Biochemist: The target is a Dabb family protein from Bacteroidota: MVIFNLPYQEGSVEARTFLEDGTRILTAIPVVRNFQAFKQVSKKNDFQYGFSMVFANQDDYDIYNQHPDHVAFVQERWLKEVTDFLEIDLNRHH

The starting nanobody, numbered sequentially, is: QVQLQESGGGLVQAGGSLRLSCAASGRTGSLYSIGWFRQAPGKEREFVAAIDWFIVGTNYADSVKGRFTISRDNAKNTVYLQMNSLKPEDTAVYYCAATNKLLTLERVKYWGQGTQVTVSS

Computed backbone of the complex, before any changes:
Amino acid sequence: MVIFNLPYQEGSVEARTFLEDGTRILTAIPVVRNFQAFKQVSKKNDFQYGFSMVFANQDDYDIYNQHPDHVAFVQERWLKEVTDFLEIDLNRHH
Amino acid sequence: QVQLQESGGGLVQAGGSLRLSCAASGRTGSLYSIGWFRQAPGKEREFVAAIDWFIVGTNYADSVKGRFTISRDNAKNTVYLQMNSLKPEDTAVYYCAATNKLLTLERVKYWGQGTQVTVSS
């Protein structure tokens, strides 16, 4: 999971386009499961949005991380548009 | 906040090798890249190498390509700089650096304390 900010006004075309493009590109990567985009709504932090996805194991996460489409999305969109982020990686407690 | 701790500097003869380490601690999930700058006496800090923390990728200054290799150990939150075929011109204080962007001098958010590398002829 990653929570992040964009430089665009909330609800703008630019913000919606980024979220839709991220969803389309990252969902198409075969090892990515249950991709979801969110508004972050807690008043206890300043992040605006979140992407969530699930991997079967660490090897699948490593495949995702190296995948050309993920790398391209980060280089061409993420680095240019995302102003701040925090990656949060979780395992099931039980 | 992120803390960076360098180690592995020292004195080596030209043609020799050293490996620098940078241990990262704190909120490292906010980092995009970690890497190395160096500063020779009387010079500005200059970029040496970077490894992407968020994705996979490496980048090198032209002066070190083919001689230096940057790598990471995710289990230890540690970045390594393997320096081979060292030259007297590589003599400098080497600084670990980290940021939430592409690693450039202007975009560095966190600096280590520096480690001295001295290459004798």

Structural biologist: Every structure and outcome here is a computed prediction, with nothing measured in a lab.

Biochemist: What does R107L do?

Structural biologist: It ranks better and becomes the reference, the design we build on and compare against. Neither arginine nor leucine at this CDR3 position touches the target consistently, so contacts don't explain the gain.

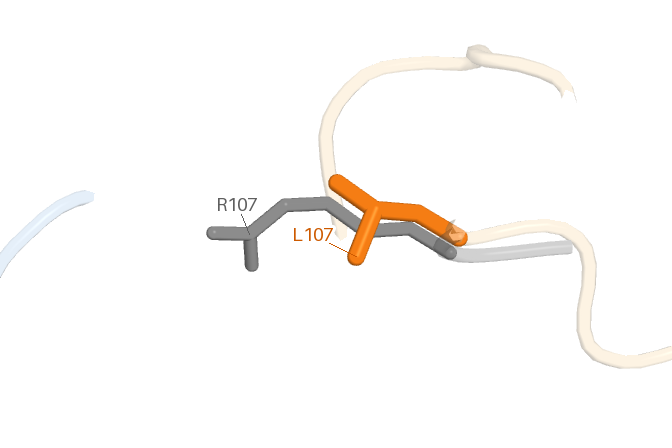
R107L, with the old side chain gray and the new orange; target residues, blue in close-ups, are too distant to appear here. Here and below, any dashes link polar atoms that lie close in one sampled model; some don't hold up in repeat predictions, and the text doesn't count them.

Biochemist: And I55F, in CDR2?

Structural biologist: That mutant ranks worse. Ile55 rests against target Val74, while phenylalanine leaves the nanobody without a reliable placement. The ring may be too bulky for that helix surface.

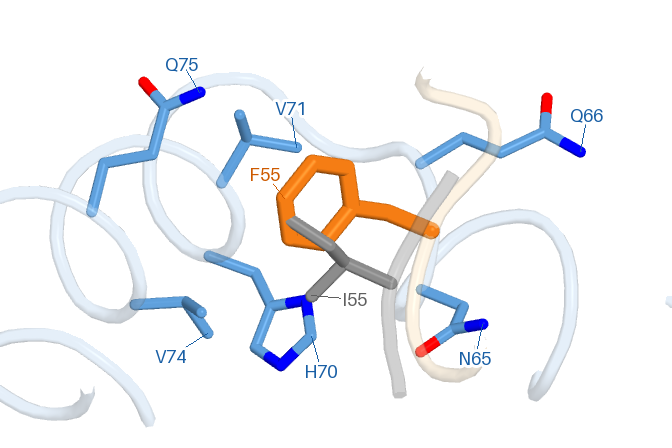
I55F beside target His70, Val71 and Val74.

Biochemist: What about K101I, in CDR3?

Structural biologist: It is predicted to be severely damaging. Lys101 hydrogen-bonds to the backbone of target Val82. Isoleucine's side chain cannot donate that bond, which may be why no convincing complex emerges.

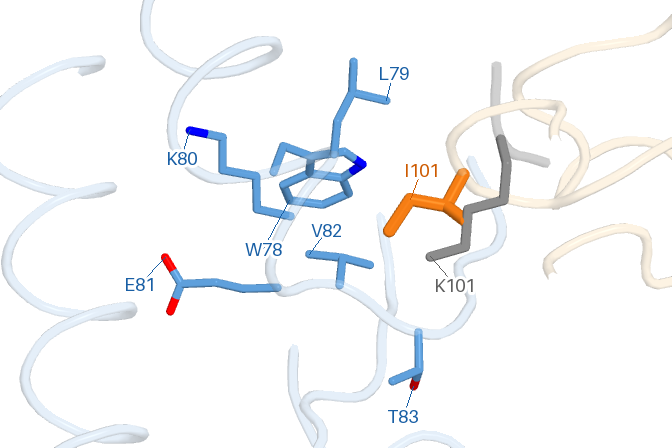
K101I near target Leu79, Val82 and Thr83.

Biochemist: How does Y32P/I55L fare?

Structural biologist: It ranks far worse, with an uncertain binding mode. In the reference, CDR1's Tyr32 covers target Val74 and Leu79, and Ile55 also meets Val74. Proline removes an aromatic ring and constrains the loop, while leucine shifts the branching. Either could be responsible.

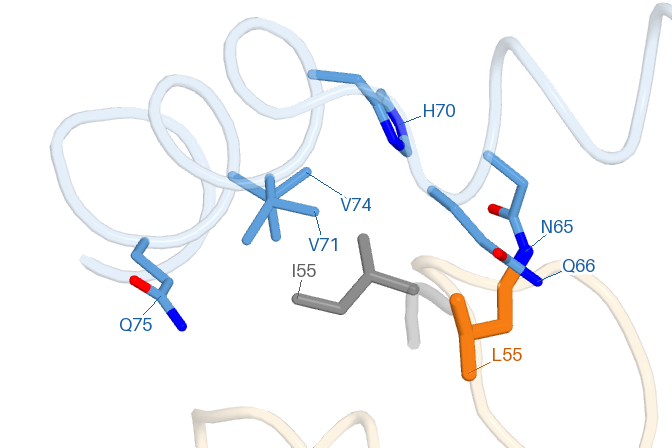
I55L, from Y32P/I55L, beside target Val71 and Val74.

Biochemist: What happens with F54M, in CDR2?

Structural biologist: It is predicted to be tolerated, leaving the reference unchanged. Methionine keeps phenylalanine's contacts with target Val74, Trp78 and Phe85, and binder Ile55 picks up target Val71. A flexible nonpolar chain apparently can replace the ring on this hydrophobic patch.

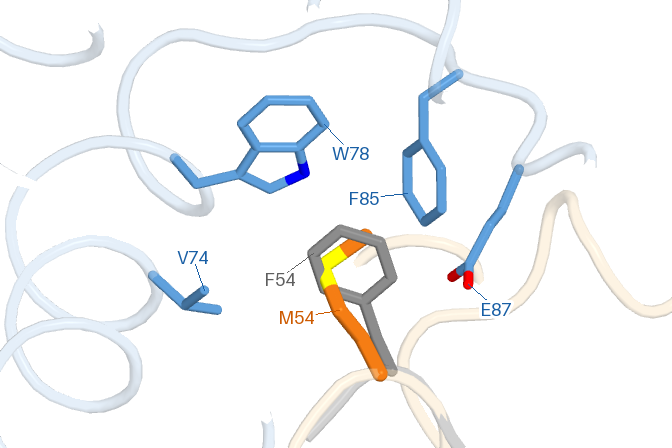
F54M among target Val74, Trp78, Phe85 and Glu87.

Biochemist: And G29W, in CDR1?

Structural biologist: The mutant ranks far worse. Gly29 makes a backbone-to-backbone hydrogen bond with Glu87 on a target strand, and with tryptophan the placement becomes unreliable. That close approach may depend on glycine's small size or flexibility.

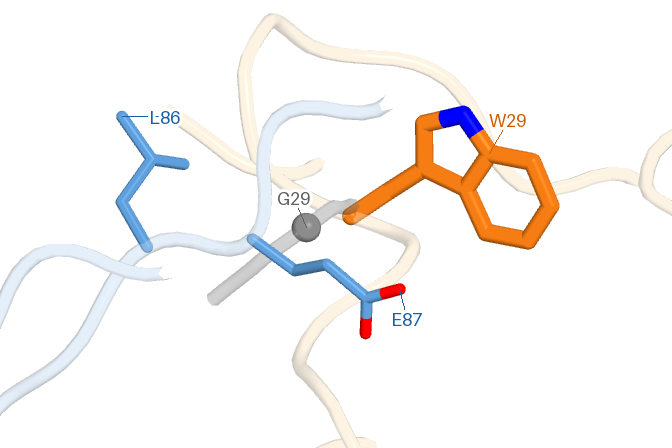
G29W laid onto the reference pose, beside target Leu86 and Glu87.

Biochemist: What about nearby L31Y?

Structural biologist: It is predicted to be very damaging. Leu31 only grazes target Phe85, yet tyrosine leaves no well-defined complex. So slight a contact explains little, though the larger ring might disturb CDR1.

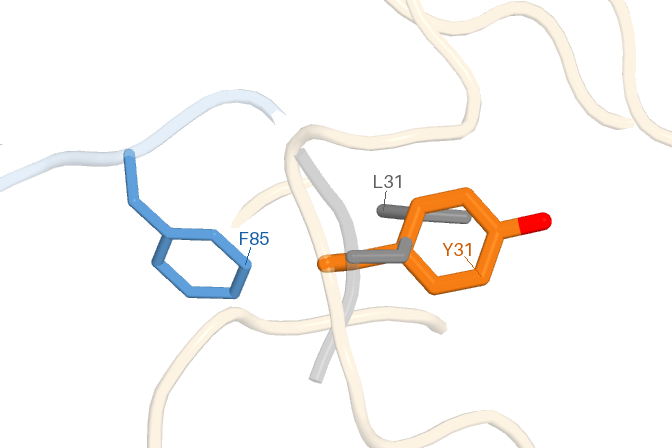
L31Y next to target Phe85.

Biochemist: How does F54W compare?

Structural biologist: It ranks better and is carried forward. Tryptophan retains the packing against target Val74, Trp78 and Phe85 and adds a hydrogen bond to Glu87. Binder Ile55 also gains target Val71 and Gln75. An indole, with its broad face and NH donor, seems well suited to a hydrophobic patch bordered by a carboxylate.

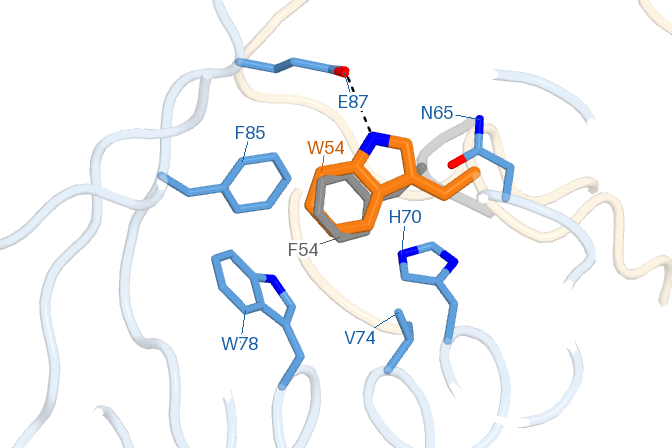
F54W among target Val74, Trp78, Phe85 and Glu87.

Biochemist: And W54Q?

Structural biologist: That ranks worse, so tryptophan stays. Glutamine trades the old contacts for a hydrogen bond to target Tyr61 and a backbone hydrogen bond with Asn65. Binder Tyr32 also loses target Phe85, and binder Ile55 loses target Gln75. The new polar bonds apparently don't repay the lost packing.

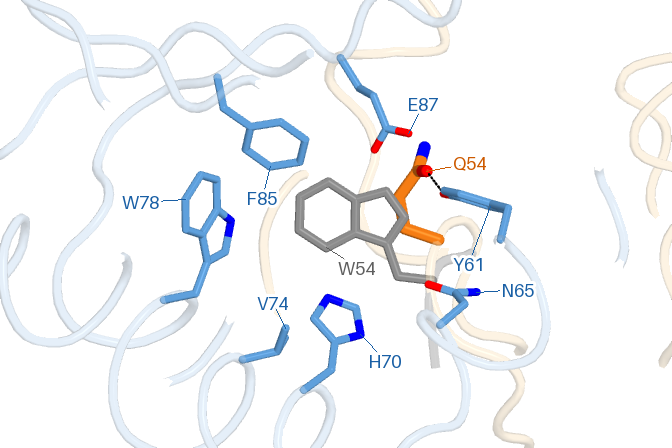
W54Q with target Tyr61, Asn65, Trp78 and Phe85.

Biochemist: What does V56Q/T58I do in CDR2?

Structural biologist: The pair is predicted to be advantageous and joins the reference. Val56 lies against target Gln66, whereas glutamine only brushes it, and binder position 58 has no lasting contact before or after. The contacts don't account for the gain, and neither mutation can be credited alone.

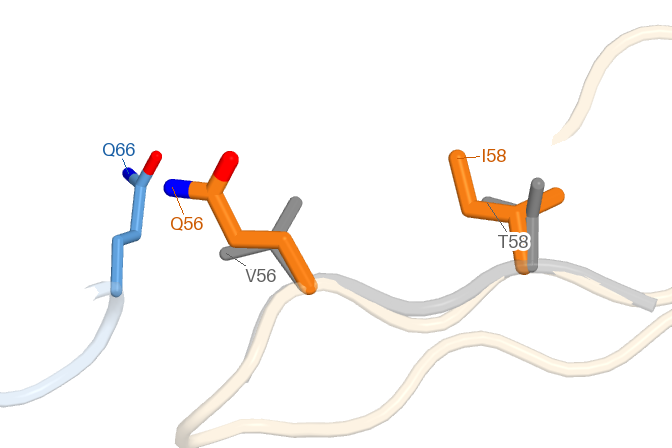
V56Q/T58I with target Gln66.

Biochemist: And L31V/N100H?

Structural biologist: This mutant ranks worse. Valine, like leucine, skims target Phe85. In CDR3, histidine keeps Asn100's packing against that same residue but loses its hydrogen bond to the backbone of target Thr83. That loss is a plausible cause, though the pair doesn't isolate it.

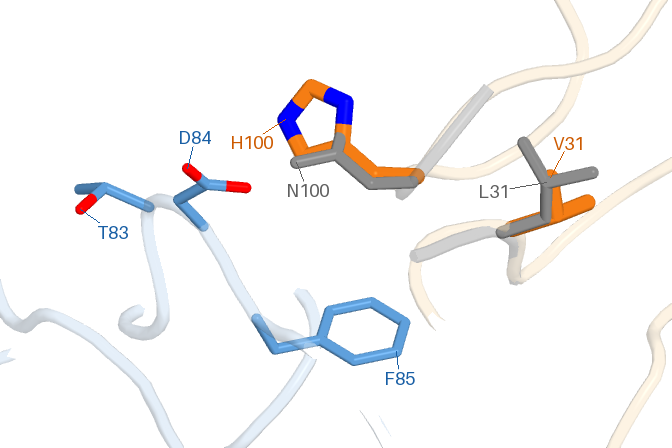
L31V/N100H beside target Thr83, Asp84 and Phe85.

Biochemist: How about K101F?

Structural biologist: It ranks far worse, with no dependable docking. In this reference, Lys101 hydrogen-bonds to the backbones of target Leu79 and Val82. Phenylalanine, like isoleucine, has no side-chain donor, suggesting that the end of this target helix needs a polar partner.

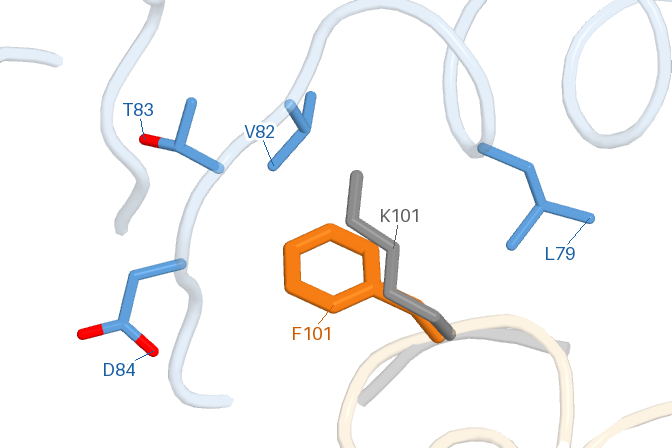
K101F laid onto the reference pose, near target Leu79 and Val82.

Biochemist: What comes of Y32W/Q56L?

Structural biologist: Together they are predicted to be highly damaging. Tyr32 sits against target Val74, Leu79 and Phe85, while binder Gln56 hardly reaches target Gln66. The mutant has no trustworthy placement. Tryptophan might overfill the tyrosine's space, but leucine could contribute too.

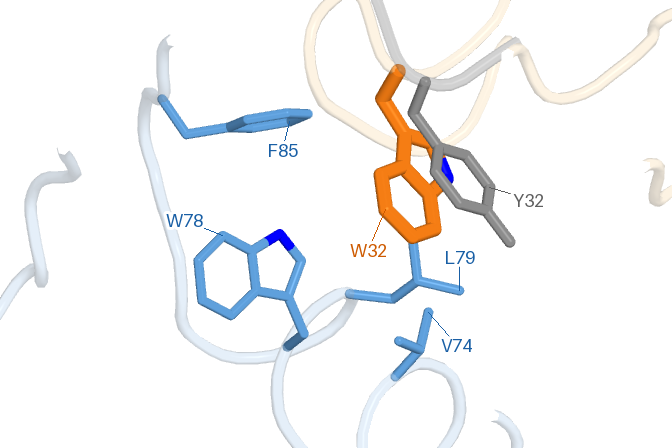
Y32W, from Y32W/Q56L, among target Val74, Trp78, Leu79 and Phe85.

Biochemist: And the reversion, W54F?

Structural biologist: It ranks far worse. Phenylalanine still meets target Val74, Trp78 and Phe85, but the hydrogen bond to Glu87 disappears, as does binder Asn100's packing against target Phe85. This supports a role for the indole NH.

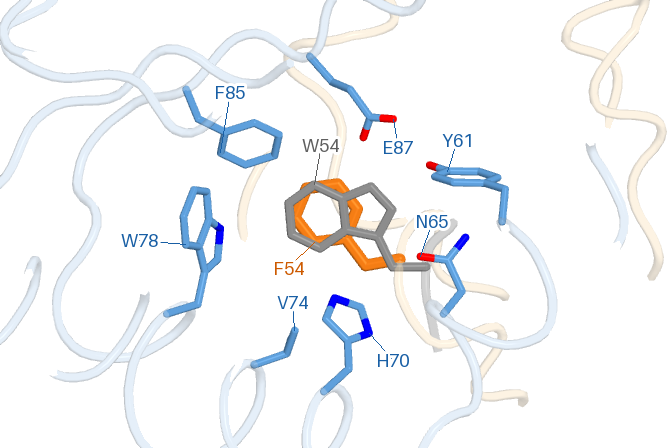
W54F among target Val74, Trp78, Phe85 and Glu87.

Biochemist: What does L31E do?

Structural biologist: It is predicted to be strongly damaging. Leucine's light touch on target Phe85 gives way to an ill-defined complex. A charge may be costly beside that nonpolar surface, although the contacts alone don't establish it.

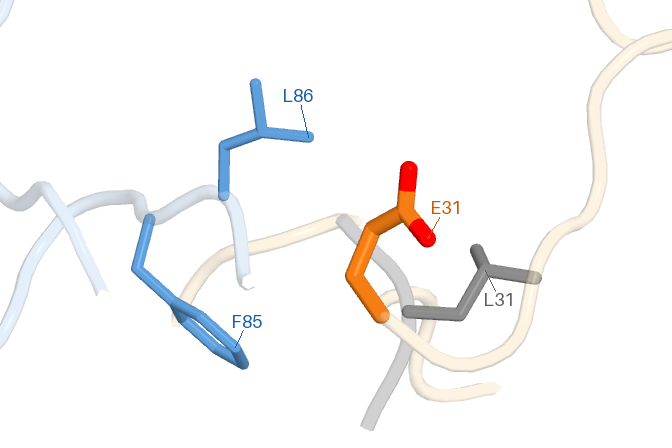
L31E beside target Phe85 and Leu86.

Biochemist: And W53L/T99S, spanning CDR2 and CDR3?

Structural biologist: The mutant ranks better and becomes the reference. Neither position engages the target steadily, before or after, and binder Asn100 loses its packing against target Phe85. Smaller side chains might help the loops settle, but the contacts offer no explanation and the two effects can't be separated.

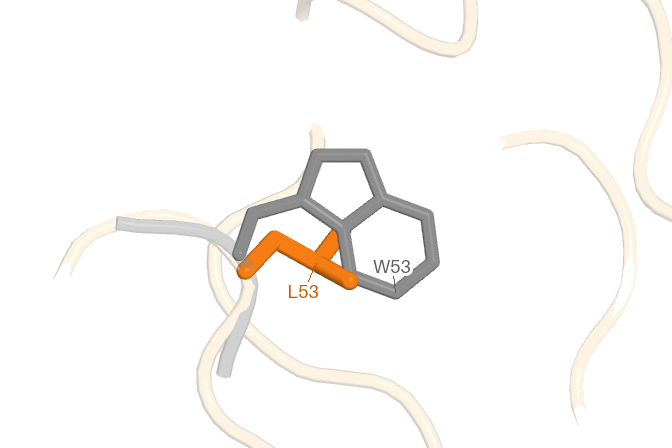
W53L, from W53L/T99S, with no target residue near enough to draw.

Biochemist: What about D52N?

Structural biologist: It ranks about the same and isn't kept. Neither side chain at this CDR2 position makes a persistent target contact, so the charge seems to matter little. Binder Trp54 loses its contact with target Val74 without evident cost.

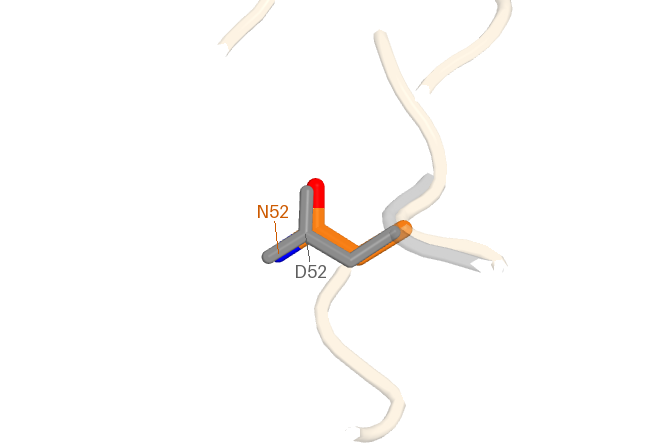
D52N, with no target residue near enough to draw.

Biochemist: And L31V on its own?

Structural biologist: It is predicted to be tolerated, and the reference stands. Valine grazes target Phe85 as leucine does, while binder Trp54 again loses target Val74. This points toward N100H as the problem in L31V/N100H, though the background has changed since then.

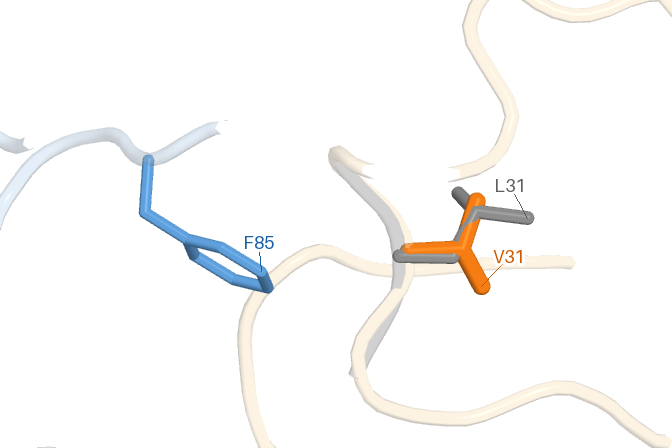
L31V next to target Phe85.

Biochemist: Which design ranks best overall?

Structural biologist: The one carrying W53L/F54W/V56Q/T58I/T99S/R107L: QVQLQESGGGLVQAGGSLRLSCAASGRTGSLYSIGWFRQAPGKEREFVAAIDLWIQGINYADSVKGRFTISRDNAKNTVYLQMNSLKPEDTAVYYCAASNKLLTLELVKYWGQGTQVTVSS

It ranks far better than the start, and its predicted interface is moderately confident.

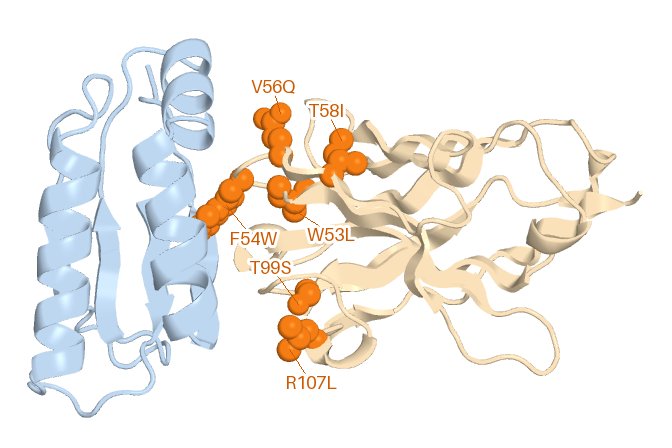
The final complex, with the target pale blue, the nanobody pale orange and side chains that differ from the start as orange spheres.

Biochemist: So what does this target want from a binder?

Structural biologist: The predictions favor hydrophobic coverage of target Val74, Trp78, Leu79 and Phe85, edged with hydrogen bonds. Binder Trp54 supplies both, packing on the patch while bonding to target Glu87, and binder Tyr32 adds another aromatic face. Nonpolar chains extend the coverage, with binder Ile55 against target Val71, Val74 and Gln75, and binder Leu102 against target Leu79. Binder Arg27 lies against target Leu86, though no mutant probes positions 27 or 102.

They also favor partners for the target's backbone: the nanobody's small Gly29 for Glu87, its polar Asn100 for Thr83, and the donor Lys101 for Leu79 and Val82. Binder position 31 suits a modest aliphatic residue, leucine or valine.

In the binder, the predictions argue against hydrophobic replacements at 101, bulk at 29, tyrosine or glutamate at 31, phenylalanine at 55, and trading Trp54 for glutamine or phenylalanine. Loop positions with little target contact are also worth varying, since several predicted gains arise there.